# Nanobody replacements against a Flavobacteriaceae nucleotidyltransferase

Target, a Flavobacteriaceae nucleotidyltransferase or one domain of it: MENQDIRWKQRFEHYSNALKLLNIAVSIGYEKMDDLQKEGFVQRFEFTHELSWKLMKDYLNYQGNFEINGSRDAIREAFKVGLIQDGEVWMEMIKSRNLSSHTYDEATLRQILESVSQKYIKEFNLFFTKMTSLR

Starting nanobody (VHH): QVQLQESGGGLVQPGGSLRLSCAASGDTSSIIAWGWYRQSPGKQRELVATIDQYGIKYHVYSVKGRFTISRENAKNAWYLQMNSLKPEDTGVYYCHAALTGFRDSWGQGTQVTVSS

Predicted complex (target, then binder):
Amino acid sequence: MENQDIRWKQRFEHYSNALKLLNIAVSIGYEKMDDLQKEGFVQRFEFTHELSWKLMKDYLNYQGNFEINGSRDAIREAFKVGLIQDGEVWMEMIKSRNLSSHTYDEATLRQILESVSQKYIKEFNLFFTKMTSLR
Amino acid sequence: QVQLQESGGGLVQPGGSLRLSCAASGDTSSIIAWGWYRQSPGKQRELVATIDQYGIKYHVYSVKGRFTISRENAKNAWYLQMNSLKPEDTGVYYCHAALTGFRDSWGQGTQVTVSS
């Protein structure tokens, strides 16, 4: 086994833990949360998204692709090789991630958490299943 | 593997208090969230309260202000302090641990009955 095989598998474990916590937040539902809990929910999304594209990068490096320069590249290449199925939703996540870093607007934050709950969590879980099959 | 054991359930009158305890053994360093769920007869198991490794807590709305989750790292234990108990709080209470590796561990359950 190569050192690159160890790297993506370690990243996968961190992704798995973050996703587990994000699934719990989704199951509670943001409508039942106070402002502090909603901030924690957003942070779980942000962390899960960061780990997801870094996992894509680490796996693609293991496969011999060393030209991944950021989240957009990682997602584009992951779609091309079949690690993810809905490239448009994954690109939408990039926008939501950027908004979450700069928003002070409650309505925008609620829209992000709704998108996480209705769309993004499904893609994260599908990606988890795909990477489990490759381990 | 992580094994969980609840204690502290019982019969109490409305308005009373109980404290549930969960003791964990085995690979307790793998726990990333600590929780309590309950199941009333004929209903699905529902989350009551949870705390994660970052200290973020949640209590379901119907128990907010009455129930408090707390955690004791040194003893590998967590608790649910239940005050101002109501008949609708009756059910089997399970402690729960979310684990690394996308795993869960559950206790066997402890009965809480709130009745006059």

The site was mostly helical. Target Lys20 and Arg44 supplied positive charge, Leu21, Ile28 and Phe128 offered nonpolar surface, and Met33 and Asp34 lay in a loop just before Gln37 and Gly40.

All structures and outcomes here were computed, and none was measured. Residues are numbered sequentially along each chain, without an antibody numbering scheme. Each round changed the best design so far, called the template, and was compared with it.

## Round 1: position 56

Changing isoleucine 56 to threonine in CDR2 was predicted to be strongly deleterious. Ile56 had only grazed target Gly40, yet the variant could not be placed reliably. A smaller, more polar side chain may have suited this spot poorly, though so slight a contact did not explain so large a loss.

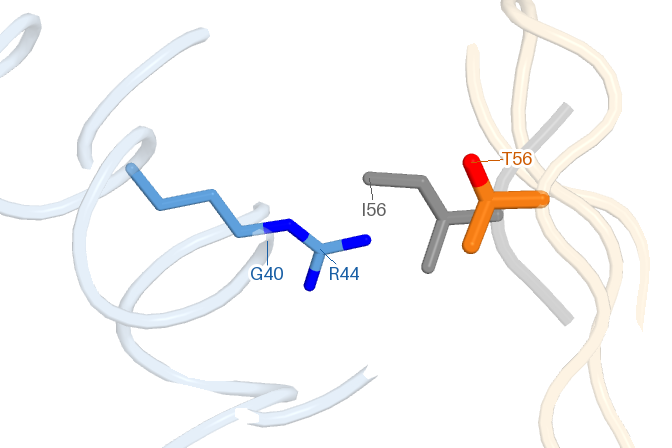
Isoleucine 56 to threonine, overlaid on the template pose near target Gly40 and Arg44, with the old side chain gray, the new one orange and target residues blue. Each close-up shows one of several predicted models, with close polar atoms joined by dashes; the text counts only contacts that most of the models share.

## Round 2: positions 33 and 102

Alanine 33 to tyrosine in CDR1, together with phenylalanine 102 to threonine in CDR3, gave a strongly deleterious prediction. Ala33 had lightly touched target Leu21 and Ile24, while Phe102 had rested against Ser16, Leu19, Lys20 and Phe128. No dependable pose emerged. Crowding at 33 or lost aromatic packing at 102 could each have been responsible.

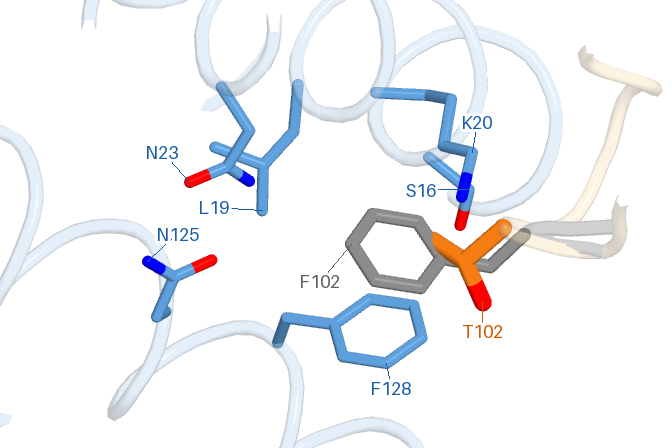
Phenylalanine 102 to threonine, overlaid on the template pose near target Ser16, Leu19, Lys20 and Phe128.

## Round 3: position 100

The replacement of threonine 100 to leucine in CDR3 was predicted to be highly deleterious. Thr100 had lain against target Asn17, and with leucine the complex became uncertain. A larger, purely nonpolar side chain was perhaps a poor neighbor for that polar amide.

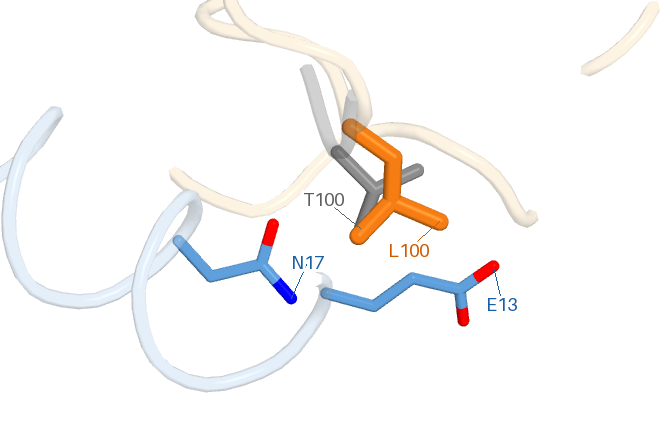
Threonine 100 to leucine, beside target Glu13 and Asn17.

## Round 4: positions 56 and 102

Isoleucine 56 to lysine and phenylalanine 102 to tyrosine were jointly predicted to be strongly deleterious. No reliable pose was found. Lysine would have brought positive charge near target Gly40 and Arg44, and tyrosine a hydroxyl toward Leu19 and Phe128. Either could have been costly.

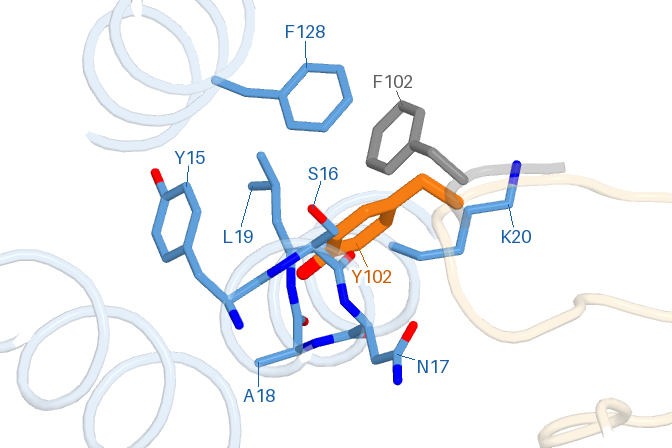
Phenylalanine 102 to tyrosine, overlaid on the template pose near target Ser16, Leu19, Lys20 and Phe128.

## Round 5: positions 58 and 99

Tyrosine 58 to isoleucine in CDR2, paired with leucine 99 to histidine in CDR3, was predicted to be deleterious. The Tyr58 ring had covered target Ile28 and Gln37, whereas Leu99 had made no consistent target contact. The variant's placement was uncertain, and lost ring packing could not be separated from an indirect effect on CDR3. The starting design remained the template.

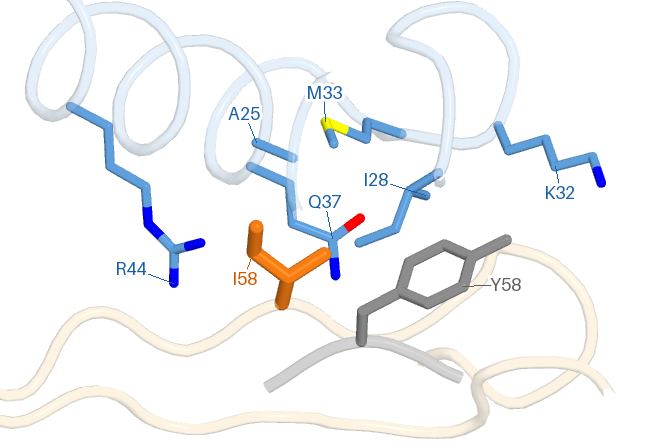
Tyrosine 58 to isoleucine, near target Ile28, Met33, Gln37 and Arg44.

## Round 6: position 54

Tyrosine 54 to phenylalanine in CDR2 was predicted to be beneficial. Tyr54 had leaned on target Leu21, and Phe54 touched it more lightly, so the contacts did not explain the gain. Removing a hydroxyl beside a nonpolar residue may have helped. Phe54 entered the template.

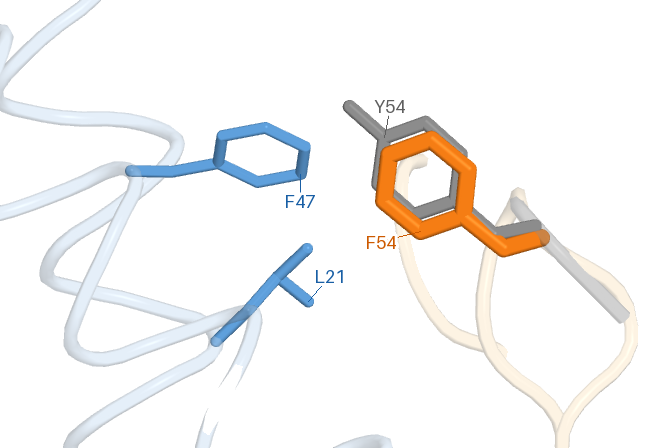
Tyrosine 54 to phenylalanine, beside target Leu21 and Phe47.

## Round 7: positions 102 and 104

A strongly deleterious prediction followed phenylalanine 102 to tyrosine combined with aspartate 104 to glutamate. In the template, Phe102 had nestled against target Leu19, Lys20 and Phe128, and Asp104 had formed a salt bridge with Lys20. The variant had no trustworthy pose. Glutamate kept the charge but lengthened its reach, which may have spoiled the pairing. Tyr102 had now appeared in two unfavorable variants, though never alone.

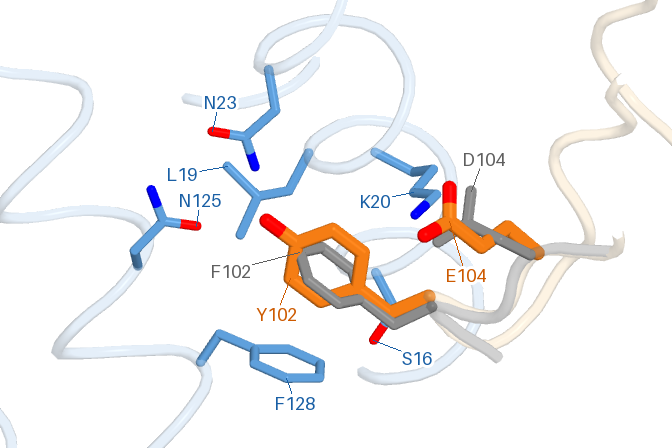
Phenylalanine 102 to tyrosine and aspartate 104 to glutamate, overlaid on the template pose near target Leu19, Lys20 and Phe128.

## Round 8: position 58

Tyrosine 58 to valine was predicted to be deleterious. Valine kept the contacts with target Ile28 and Gln37 and added Met33. Elsewhere, binder Asp52 met Leu21, Ile56 settled against Gly40, and His59 made a backbone hydrogen bond to Gln37. These additions did not account for the decline; a short, beta-branched side chain may simply have filled the space less well than a ring.

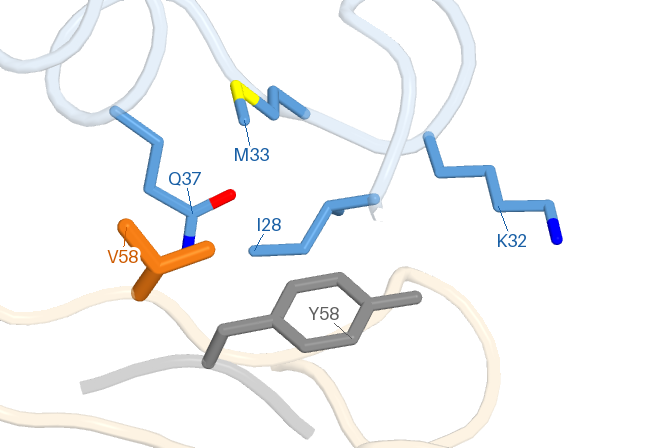
Tyrosine 58 to valine, near target Ile28, Lys32, Met33 and Gln37.

## Round 9: position 54

For phenylalanine 54 to serine, the prediction was strongly deleterious. Phe54 had only brushed target Leu21, but the serine variant could not be positioned with confidence. Since both tyrosine and phenylalanine had supported a complex, the ring's bulk probably mattered more than its light contact suggested.

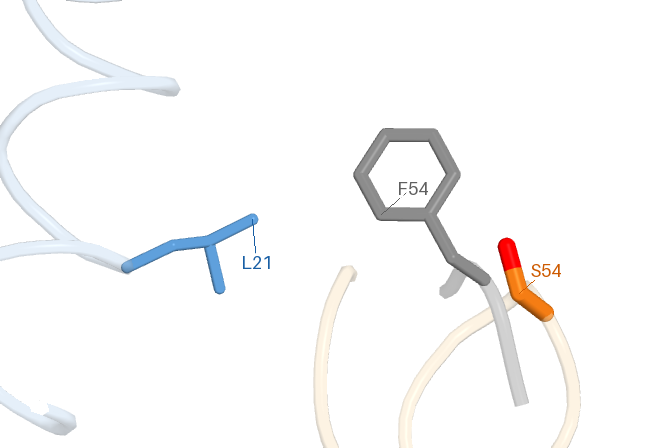
Phenylalanine 54 to serine, overlaid on the template pose beside target Leu21.

## Round 10: position 52

Aspartate 52 to phenylalanine in CDR2 was predicted to be severely deleterious. Asp52 had sat against target Arg44 and formed a salt bridge with it. With phenylalanine, no convincing pose remained, probably because the arginine lost its countercharge and a bulky ring had to fit in its place.

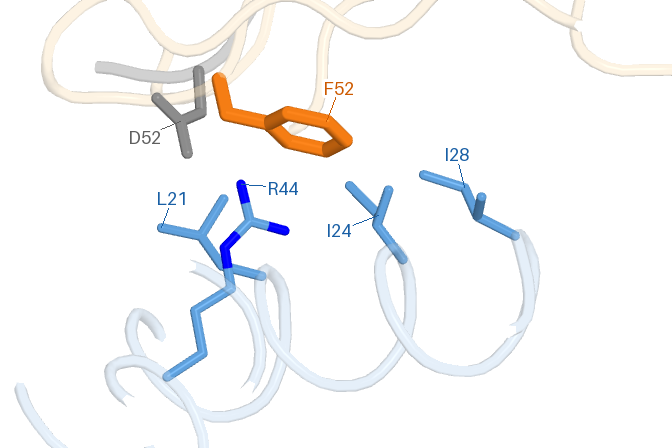
Aspartate 52 to phenylalanine, overlaid on the template pose near target Leu21, Ile24, Ile28 and Arg44.

## Round 11: positions 58 and 100

Tyrosine 58 to leucine with threonine 100 to serine was predicted to be neutral. Leu58 retained target Ile28 and Gln37 and also reached Ala25 and Arg44, while Ser100 made weaker contact with Asn17 than threonine had. Binder Asp52 gained Leu21, and His59 gained packing and a backbone hydrogen bond with Gln37. The replacements may have been harmless individually or may have offset each other. Neither was kept.

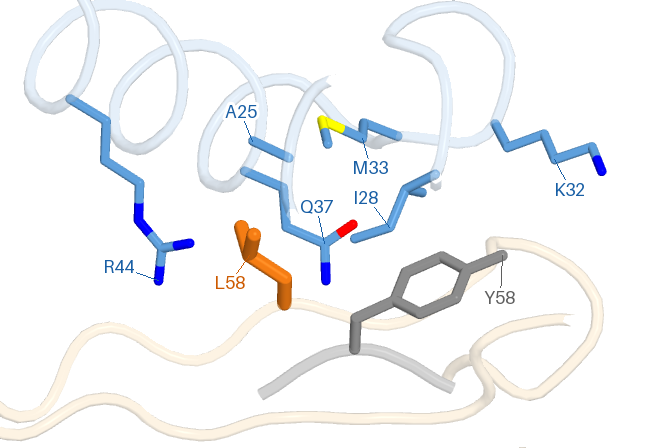
Tyrosine 58 to leucine, near target Ala25, Ile28, Gln37 and Arg44.

## Round 12: positions 58 and 103

Together, tyrosine 58 to phenylalanine and arginine 103 to glutamine in CDR3 were predicted to be beneficial. Phe58 held on to target Ile28 and Gln37 and added Met33 and Arg44, and binder Asp52 gained Leu21. Gln103, like the arginine, only skimmed target Lys20. Broader nonpolar packing or less positive charge near Lys20 could have helped, and this round could not distinguish them. Both replacements joined the template.

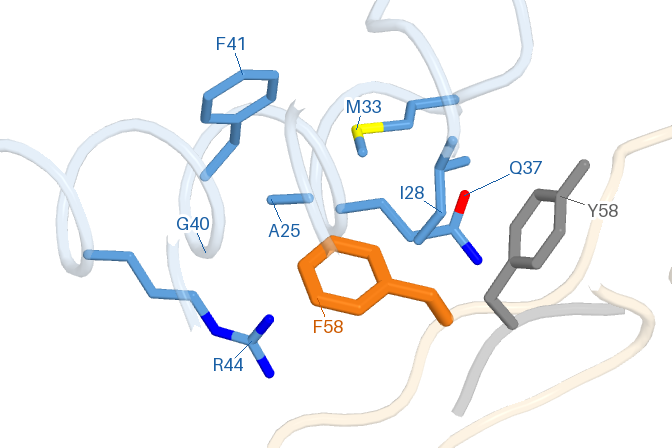
Tyrosine 58 to phenylalanine, near target Ile28, Met33, Gln37 and Arg44.

## Round 13: position 56

Isoleucine 56 to tryptophan was predicted to be strongly beneficial. Ile56 had contacted just target Gly40. Trp56 spread across Ile28, Met33, Gln37, Gly40 and Arg44 and hydrogen-bonded to the Gln37 backbone. Glycine's lack of a side chain plausibly left room for the broad indole, which offers both nonpolar surface and an NH donor.

Binder Phe58 gave up Gln37 and Arg44 and gained Lys32, while Phe54 rested more firmly on Leu21. Trp56 was carried forward.

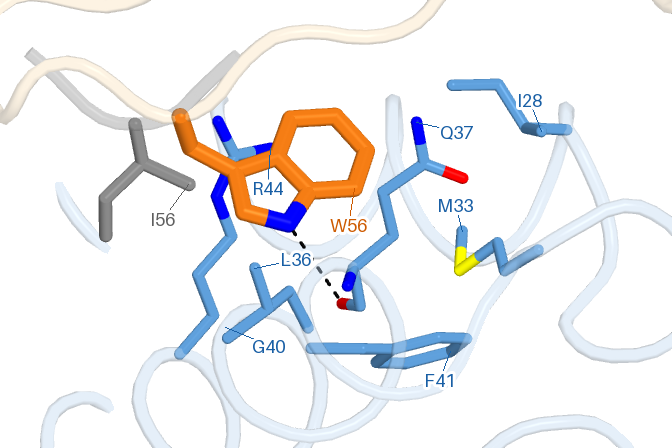
Isoleucine 56 to tryptophan, among target Ile28, Met33, Gln37, Gly40 and Arg44.

## Round 14: position 56

The prediction for tryptophan 56 to histidine was strongly deleterious. His56 hydrogen-bonded to target Gln43 but lost the tryptophan's packing and its bond to Gln37. Binder Lys57 also lost its backbone hydrogen bond to Gln37, and Phe58 shifted from Lys32 back to Gln37. A small polar ring apparently could not fill the space, in keeping with the poor result for threonine.

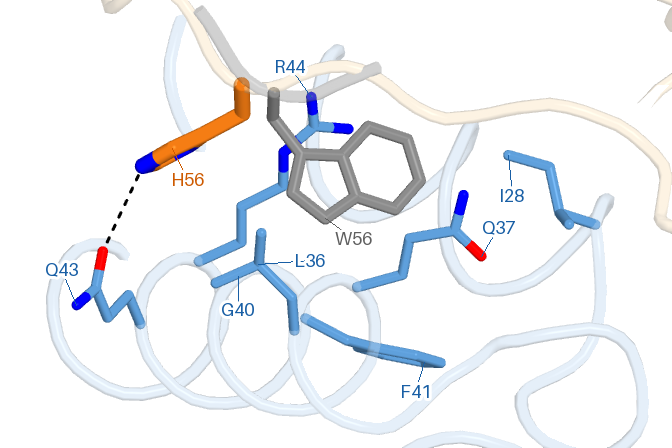
Tryptophan 56 to histidine, near target Gln37, Gly40, Gln43 and Arg44.

## Round 15: position 103

Glutamine 103 to arginine was predicted to be neutral. Both side chains made only glancing contact with target Lys20. This reversal suggested that Phe58 had supplied the gain in round 12, although it was tested with Trp56 present. The template kept Gln103.

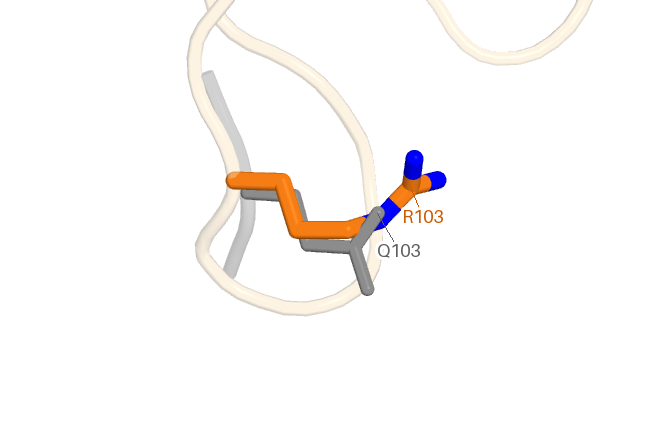
Glutamine 103 to arginine, with no target residue close enough to be drawn.

## Round 16: positions 57 and 58

Lysine 57 to serine and phenylalanine 58 to threonine were predicted to be deleterious as a pair. The backbone hydrogen bond from Lys57 to target Gln37 gave way to a faint touch from Ser57. Thr58 kept Ile28 and both contacted and hydrogen-bonded to Gln37, but lost Lys32 and Met33; binder Trp56 gained Ala25. The new contacts seemingly did not repay the losses, though neither replacement could be blamed alone.

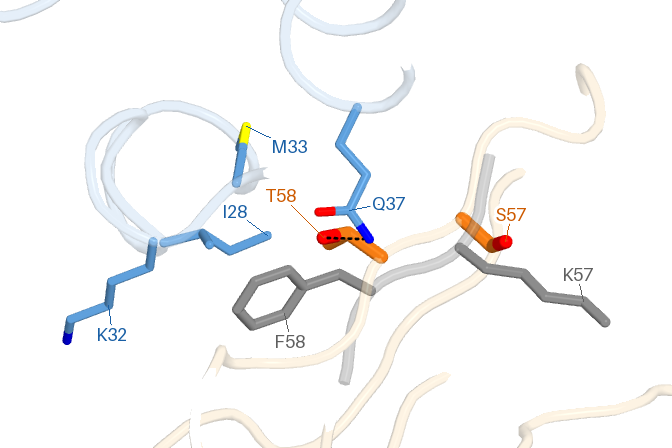
Phenylalanine 58 to threonine and lysine 57 to serine, near target Ile28, Lys32, Met33 and Gln37.

## What the predictions favored

The best design came from round 13 and carried Phe54, Trp56, Phe58 and Gln103. It was predicted to be far better than the start, with a confidently modelled interface.

Final nanobody: QVQLQESGGGLVQPGGSLRLSCAASGDTSSIIAWGWYRQSPGKQRELVATIDQFGWKFHVYSVKGRFTISRENAKNAWYLQMNSLKPEDTGVYYCHAALTGFQDSWGQGTQVTVSS

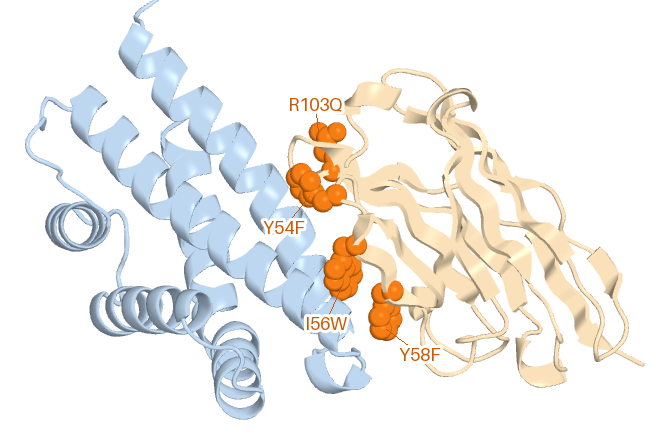
The whole final complex, with the target pale blue, the binder pale orange and side chains that differ from the start as orange spheres.

The predictions favored an aromatic CDR2: tryptophan at 56 over target Gly40 and bonded to the Gln37 backbone, phenylalanine at 58 against Ile28, Lys32 and Met33, and phenylalanine at 54 beside Leu21. Position 103 accepted glutamine or arginine.

They also favored keeping binder Asp52 paired with target Arg44, a small polar residue at 100 beside Asn17, and Lys57's backbone bond to Gln37. Phe102 against Leu19 and Phe128, and Asp104 paired with Lys20, appeared worth retaining, although they were changed only in combinations. Binder Ile32, Leu47 and Ala98 added packing and Lys64 formed a salt bridge with target Asp34, but none of these was varied.

The replacements to avoid, by these predictions, were smaller polar residues at 54 or 56, a bulky uncharged ring at 52, leucine at 100, and beta-branched residues at 58, where only valine was tested alone.